Fitting a nanobody to the helices of a DUF6966 protein

How can a binder grip a helical surface where hydrophobic side chains lie among acids and amides? It has to cover the nonpolar patches while giving the polar groups partners to replace the water they lose. Here that surface belongs to a DUF6966 domain-containing protein from Gammaproteobacteria.

Target: MILNDEISALNCILIKYREKKYKLPTVHDGNDATRVLQKFAGMGSINDLYICKSNGHNIEKSDELSVNGDFRNHLENIRQACATLSSKS

Starting nanobody: QVQLVESGGGLVQPGGSLRLSCVASGFTVSTYAMNWFRQAPGKEREFVAGVLSSSGVTYYADSVKGRFTVSRDDAKNTVYLQMNSLKPEDTGVYYCKRGDKGTIGGLWGQGTQVTVSS

Modelled complex:
């Protein structure tokens, strides 16, 4: 499932920046997709994560914009695919 | 017309090295995140390594950290995967993938076979 390819790539970015608590689970069905979508909601969710030196991440200031851009691209792709899959369940 | 073509796979003994190439056509590799995935027979495809757009920041699956290096040569529009200290567990088809914005499908190459066997 291509959704799980996106999830695994995102999780490896999280691991690189020591944010393992935000790792997303593998999705097998619409119920799994719903559980992933629930992780996007609320203050302090993965949706609020910004990878930057001032938040304690090992990253150069000059890399922050592009790293967060790519991180957000993965996250949005995952959100859209989960929304589609959960609506079919 | 856009495509990705992987090459450099083959049969190698444990402890050996291979370098995979992913040549891109019809787009500039530095404007996308570029990823390597692999799939062994009967297993799910798994992420191996990636290089982020613009910055060139690299990231790796835990199973390959310290052994594999992903790099990008913008002049050749090519992404490389240098694989050292190869293990039988590294056996599989290796795919290059372009990370597209707004879709999970992306652009995939056809794959190149890597076999690590004594």
């Amino acid at each position: 499932m291509i959704l799980n390819d996106e999830i695994s790539a995102l999780n490896c970015i999280l691991i690189k920046y020591r944010e393992k608590k935000y790792k997303l689970p593998t999705v097998h069905d619409g119920n799994d997709a719903t559980r992933v979508l629930q992780k996007f909601a609320g203050m302090g969710s993965i949706n609020d994560l910004y990878i930057c030196k001032s938040n304690g991440h090992n990253i150069e200031k000059s890399d922050e914009l592009s790293v967060n851009g790519d991180f957000r691209n993965h996250l949005e792709n995952i959100r859209q695919a989960c929304a589609t899959l959960s609506s079919k369940s | 017309q856009v495509q990705l073509v992987e090459s450099g796979g083959g049969l190698v003994q444990p402890g050996g090295s291979l370098r995979l190439s992913c040549v891109a056509s019809g787009f500039t590799v530095s404007t996308y995140a570029m990823n390597w995935f692999r799939q062994a027979p009967g297993k799910e495809r798994e992420f191996v390594a990636g290089v982020l757009s613009s910055s060139g920041v690299t990231y790796y699956a835990d199973s390959v950290k310290g052994r594999f290096t992903v790099s990008r040569d913008d002049a050749k529009n090519t992404v490389y995967l240098q694989m050292n200290s190869l293990k039988p567990e590294d056996t599989g088809v290796y795919y290059c993938k372009r990370g597209d914005k707004g879709t999970i499908g992306g652009l995939w190459g056809q794959g190149t076979q890597v076999t690590v066997s004594s």

All structures and shifts in binding below come from computation, not experiment. Each design modifies the current lead, initially the starting nanobody, and is compared with it. Substitutions are always in the binder, and numbering runs sequentially along each chain.

1. Q: In the binder's CDR3 loop, the D100 backbone hydrogen-bonds to target N73 and N77, while I104 nestles against target I2, L3, E6, N77 and A81. What follows from D to G at position 100 with I to K at position 104?

A: Computed binding falls sharply, and no reliable complex emerges. A charge in a largely nonpolar patch could be costly, as could a loop loosened by glycine.

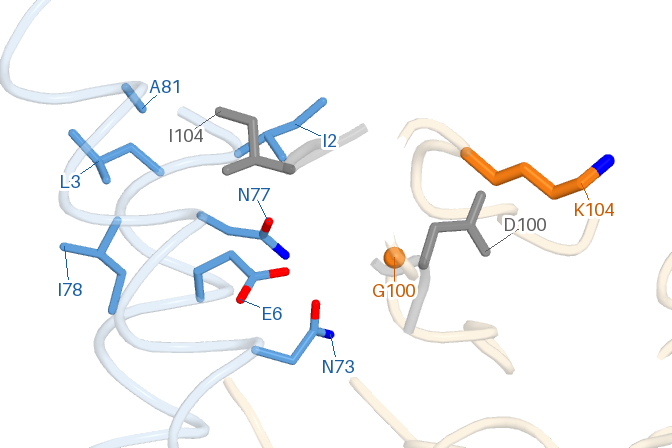
Substitutions at 100 and 104 near target I2, L3, N73 and N77, overlaid on the earlier pose, with old side chains gray, new ones orange and target residues blue. Dashes in these pictures mark polar contacts in a single prediction; the text counts only contacts that most of the models share.

2. Q: S53, in CDR2, hydrogen-bonds twice to target D70. What if S to W at position 53 accompanies I to T at position 104, beside target I2 and L3?

A: The pair is predicted to be very harmful, leaving the binder's placement uncertain. Tryptophan removes a hydroxyl and adds bulk, while threonine offers less nonpolar surface; either might be responsible.

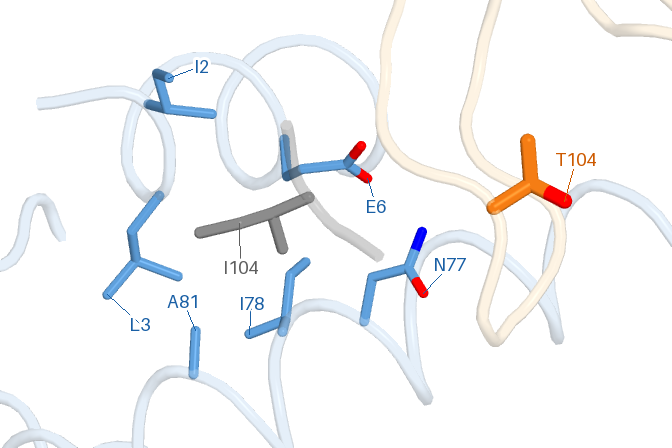
I to T at position 104 on the earlier pose, near target I2, L3 and A81.

3. Q: G102 makes a backbone hydrogen bond to target N77, which I104 also touches. How does G to E at position 102 fare with I to V at position 104?

A: The calculation strongly disfavors it and finds no convincing fit. Valine trims just one carbon, so the more drastic replacement of flexible glycine is the likelier cause.

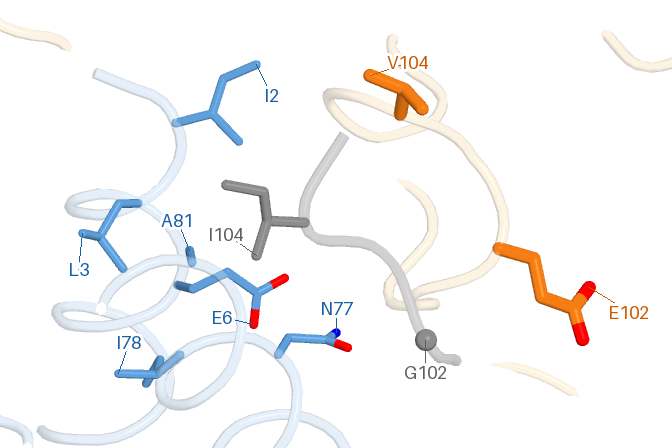
Substitutions at 102 and 104 on the earlier pose, near target L3, N77 and A81.

4. Q: S54 grazes target S66, while S55 hydrogen-bonds to it and rests against target D63. What comes of S to N at position 54 plus S to A at position 55?

A: A much weaker binder is expected, with no dependable pose. Alanine cannot make the side-chain hydrogen bond and asparagine may reshape the turn, but their effects cannot be separated.

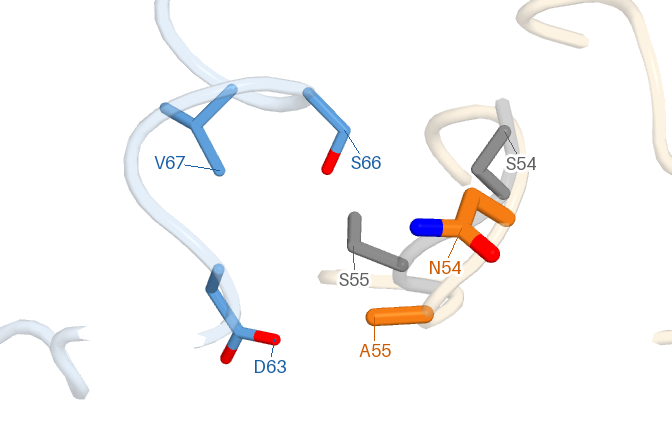
Substitutions at 54 and 55 on the earlier pose, near target D63, S66 and V67.

5. Q: What does S to L at position 53 do alone, where serine bonds to target D70?

A: It is predicted to impair binding severely, and the docking becomes uncertain. The target's carboxylate probably suits a small hydrogen-bond donor, and leucine is neither small nor a donor.

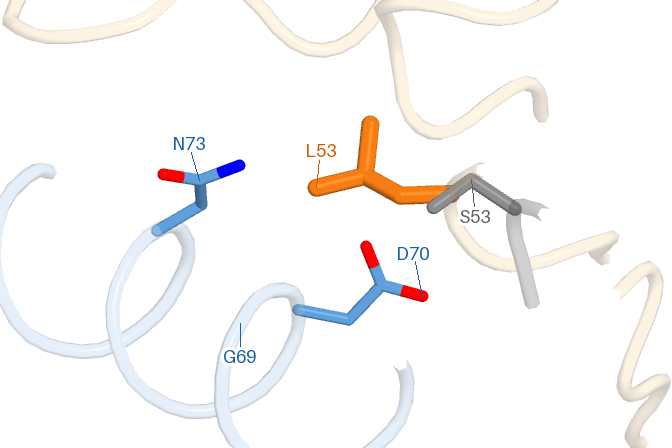
S to L at position 53, near target G69, D70 and N73.

6. Q: S53 meets target D70, and S55 meets target D63 and S66. How about S to T at position 53 with S to K at position 55?

A: Computed binding drops steeply, without a trustworthy structure. Threonine keeps a hydroxyl and lysine could complement the acids, so the trouble may be added bulk at either site.

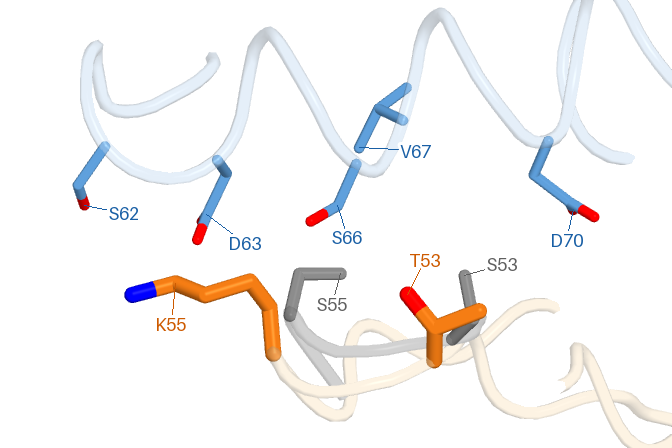
Substitutions at 53 and 55, near target D63, S66 and D70.

7. Q: T58 makes a backbone hydrogen bond to target K16, and G105 just brushes target I2. What results from T to A at position 58 with G to A at position 105?

A: Computed binding rises greatly, and this design becomes the current lead. Both alanines keep the old contacts, binder Y59 gains contact with target K16, and binder S55 loses its bond to target S66. These shifts hardly explain the gain. Alanine might steady CDR3, but neither substitution can be credited alone.

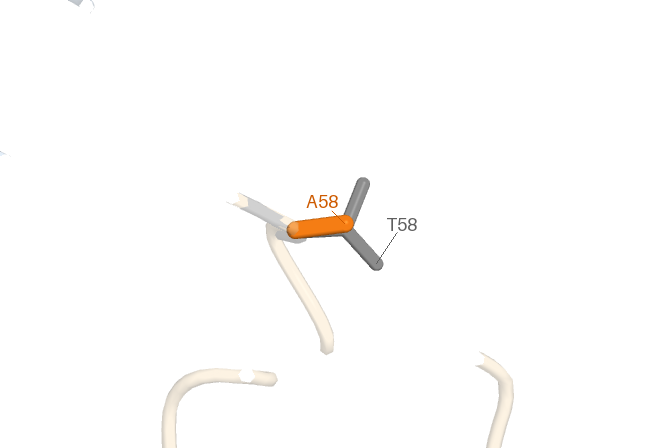
T to A at position 58, with no target residue close enough to show.

8. Q: S55 still lies against target D63, and A105 skims target I2. What happens with S to Q at position 55 and A to G at position 105?

A: The design is heavily disfavored by the calculation, and its pose is unresolved. Glutamine may crowd the CDR2 turn, or restoring glycine may undo the previous gain.

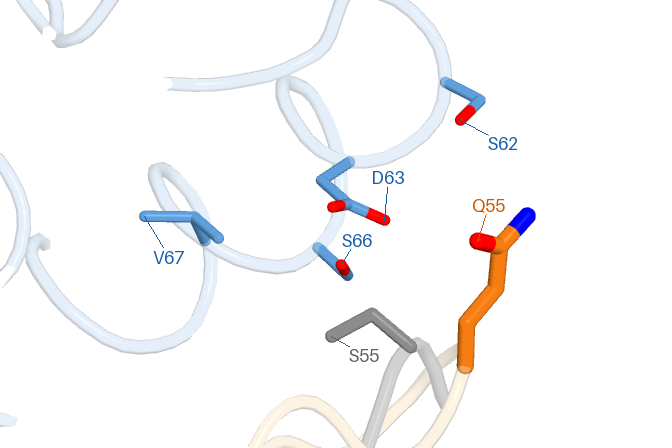
S to Q at position 55, near target D63, S66 and V67.

9. Q: T103 bonds through its backbone to target N77. What is the effect of T to S at position 103?

A: This is expected to be a far weaker binder. Serine makes no lasting target contact, and framework W108 loses touch with target D5. Threonine's branched side chain plausibly holds the backbone in position for bonding.

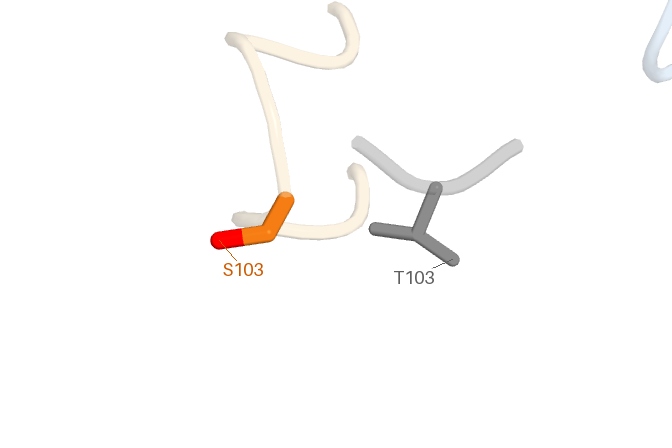
T to S at position 103, with the old binder overlaid on the new pose and no target residue near enough to draw.

10. Q: S53 bonds to target D70, and the A58 backbone to target K16. How does S to V at position 53 fare with A to S at position 58?

A: Predicted binding suffers greatly, with no credible arrangement of the partners. Valine, like leucine, sets hydrocarbon against an acid, though position 58 may contribute too.

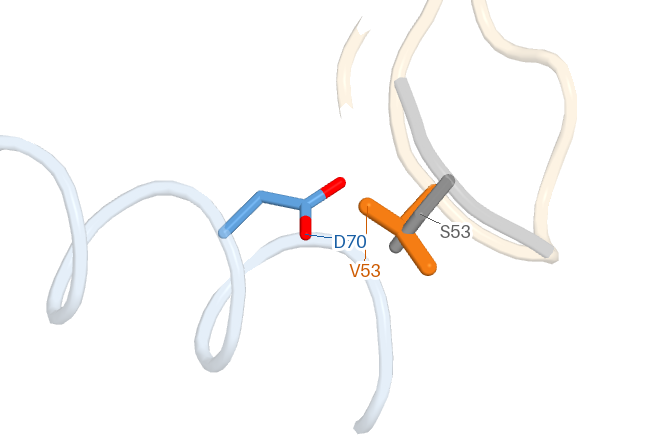
S to V at position 53 on the earlier pose, beside target D70.

11. Q: G102 bonds to target N77, and I104 sits among target I2, L3 and A81. What about G to Q at position 102 with I to W at position 104?

A: Together they are predicted to be highly harmful, and no clear binding mode appears. Both add volume where the loop approaches the helices, suggesting crowding.

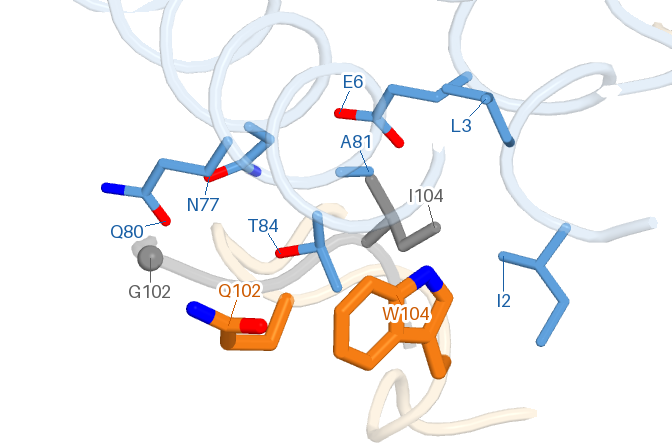
Substitutions at 102 and 104 on the earlier pose, near target L3, N77, Q80 and A81.

12. Q: What does G to L at position 102 do by itself, at the backbone contact with target N77?

A: Computed binding plunges, and placement is again unreliable. Charged, polar and nonpolar replacements have now all accompanied losses, suggesting a need for glycine's small size or unusual backbone angles.

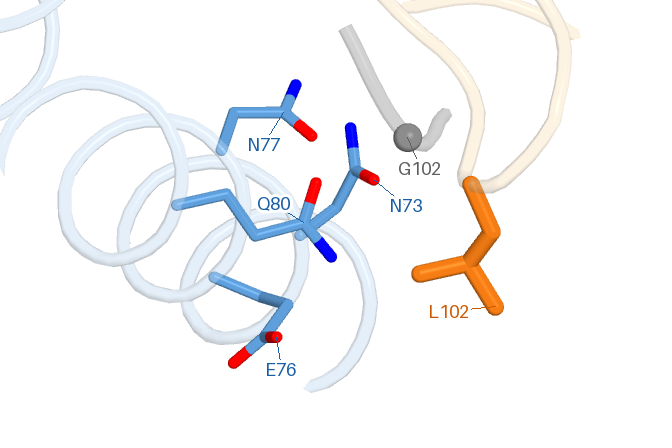
G to L at position 102 on the earlier pose, near target N73, N77 and Q80.

13. Q: D100 reaches target N73 and N77 through backbone hydrogen bonds. What follows from D to W at position 100?

A: The calculation strongly disfavors it and settles on no firm pose. Aspartate may help shape the loop in a way that neither tryptophan nor glycine reproduces.

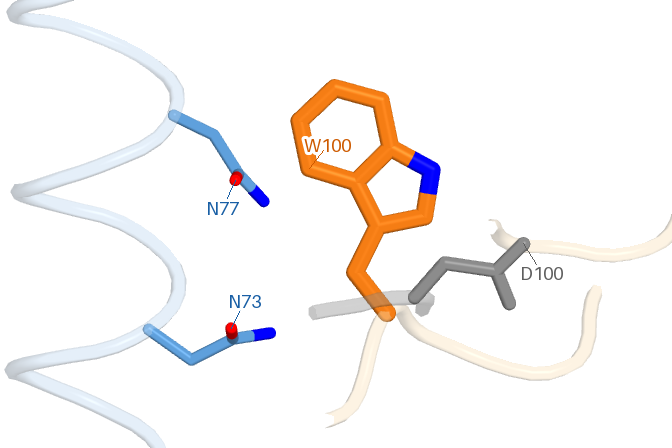
D to W at position 100, near target N73 and N77.

14. Q: A58 bonds to target K16, and I104 covers the patch around target L3. What comes of A to K at position 58 with I to L at position 104?

A: The pair is predicted to impair binding greatly. Both positions keep their contacts and binder G102 gains a backbone bond to target N73, but D100 loses its bond to target N77 and W108 leaves target D5. Leucine's different branching may shift CDR3, or the new lysine may repel target K16.

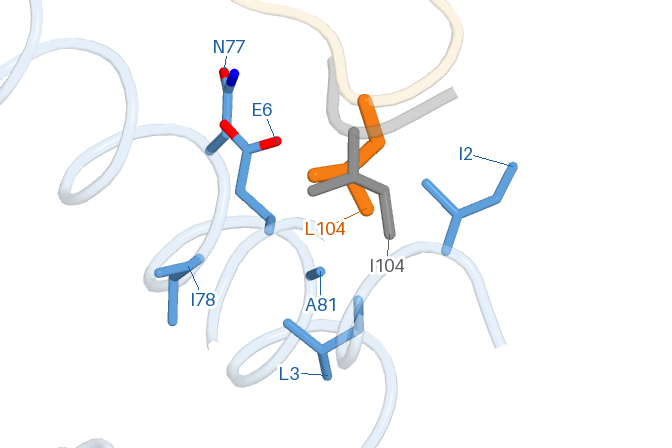
I to L at position 104, near target I2, L3, N77 and A81.

15. Q: G99, in CDR3, has no persistent contact with the target. How does G to T at position 99 fare?

A: It is predicted to be helpful and joins the current lead. Threonine rests against target H74, although binder W108 loses contact with target D5. It probably fills unused space and may also stiffen the loop.

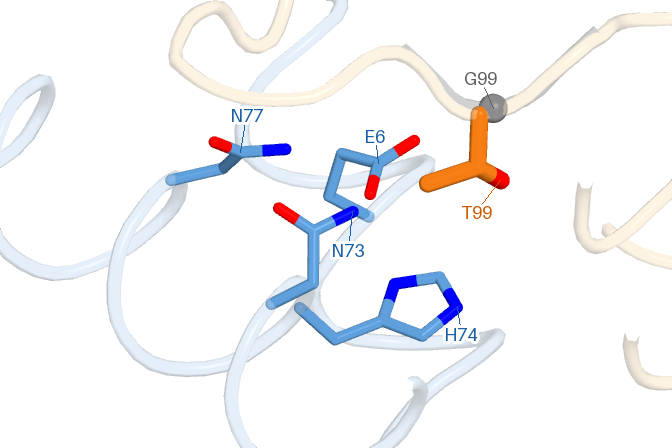
G to T at position 99, near target E6, N73, H74 and N77.

16. Q: L52 touches target V67 and D70, while Y59 spans target A9, C12, I13 and K16. What results from L to V at position 52 with Y to F at position 59?

A: Computed binding goes far down, leaving no well-defined complex. Leucine's reach, tyrosine's hydroxyl or both may matter.

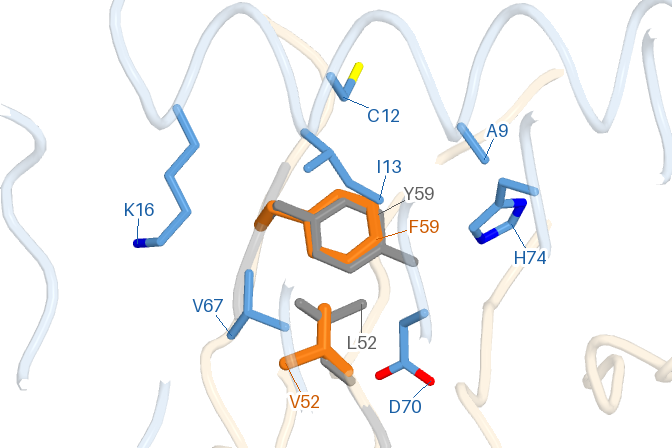
Substitutions at 52 and 59 on the earlier pose, near target C12, I13, V67 and D70.

17. Q: V57 contacts target K16 and V67, and I104 lies against the patch around target L3. What happens with V to F at position 57 and I to V at position 104?

A: The pair is predicted to be harmless but about neutral, so the current lead stays. Both positions retain their contacts. Binder F57 adds target D63 as S55 loses it, L52 reaches target I13, and W108 regains target D5. Valine seems tolerable at 104, at least alongside F57, which points toward position 102 as the problem in design 3.

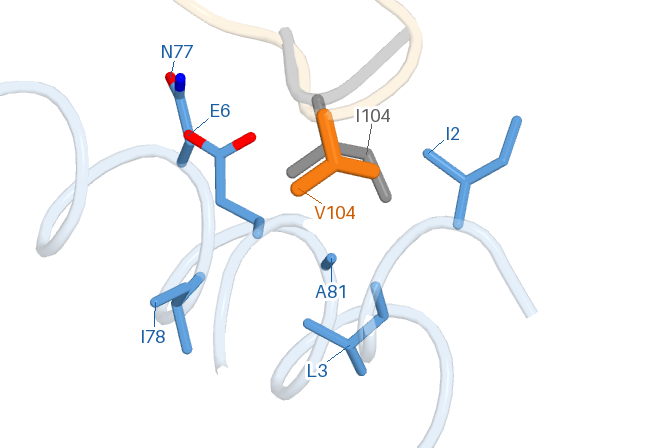
I to V at position 104, near target I2, L3, N77 and A81.

The best design overall is design 15, which carries A58, T99 and A105 and is expected to be a much stronger binder than the start.

Final sequence: QVQLVESGGGLVQPGGSLRLSCVASGFTVSTYAMNWFRQAPGKEREFVAGVLSSSGVAYYADSVKGRFTVSRDDAKNTVYLQMNSLKPEDTGVYYCKRTDKGTIAGLWGQGTQVTVSS

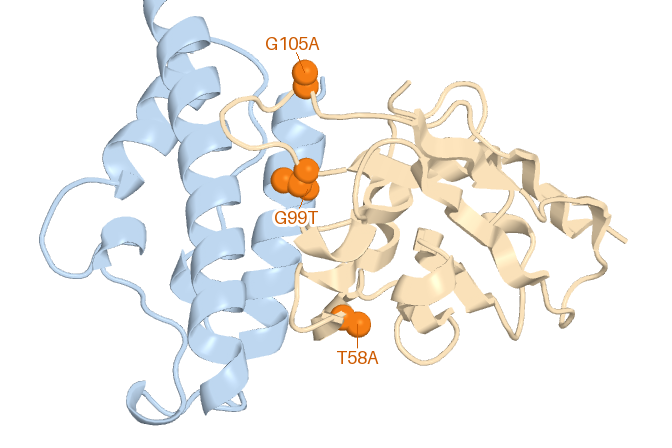
The final complex, with the target pale blue, the binder pale orange and side chains changed from the start as orange spheres.

The predictions favor a binder that meets the target's polar groups with a closely fitted backbone and small side chains. That means serine at 53 for target D70, and D100, G102 and T103 to present backbone bonds to target N77. Threonine at 99 adds packing against target H74, and alanines at 58 and 105 are favored as a pair.

For the nonpolar patches, the favored designs keep isoleucine or perhaps valine at 104, along with L52, Y59 and a hydrophobic residue at 57. Binder F37 and F47 add aromatic packing, while R45 and K97 form salt bridges with target D5 and E6, though none of these four is varied.

The clearest things to avoid are a hydrophobic replacement at 53, bulk at 100 or 102, and trimming T103 to serine. Longer side chains at 55 and polar or oversized ones at 104 also look unfavorable, although that evidence comes only from paired substitutions.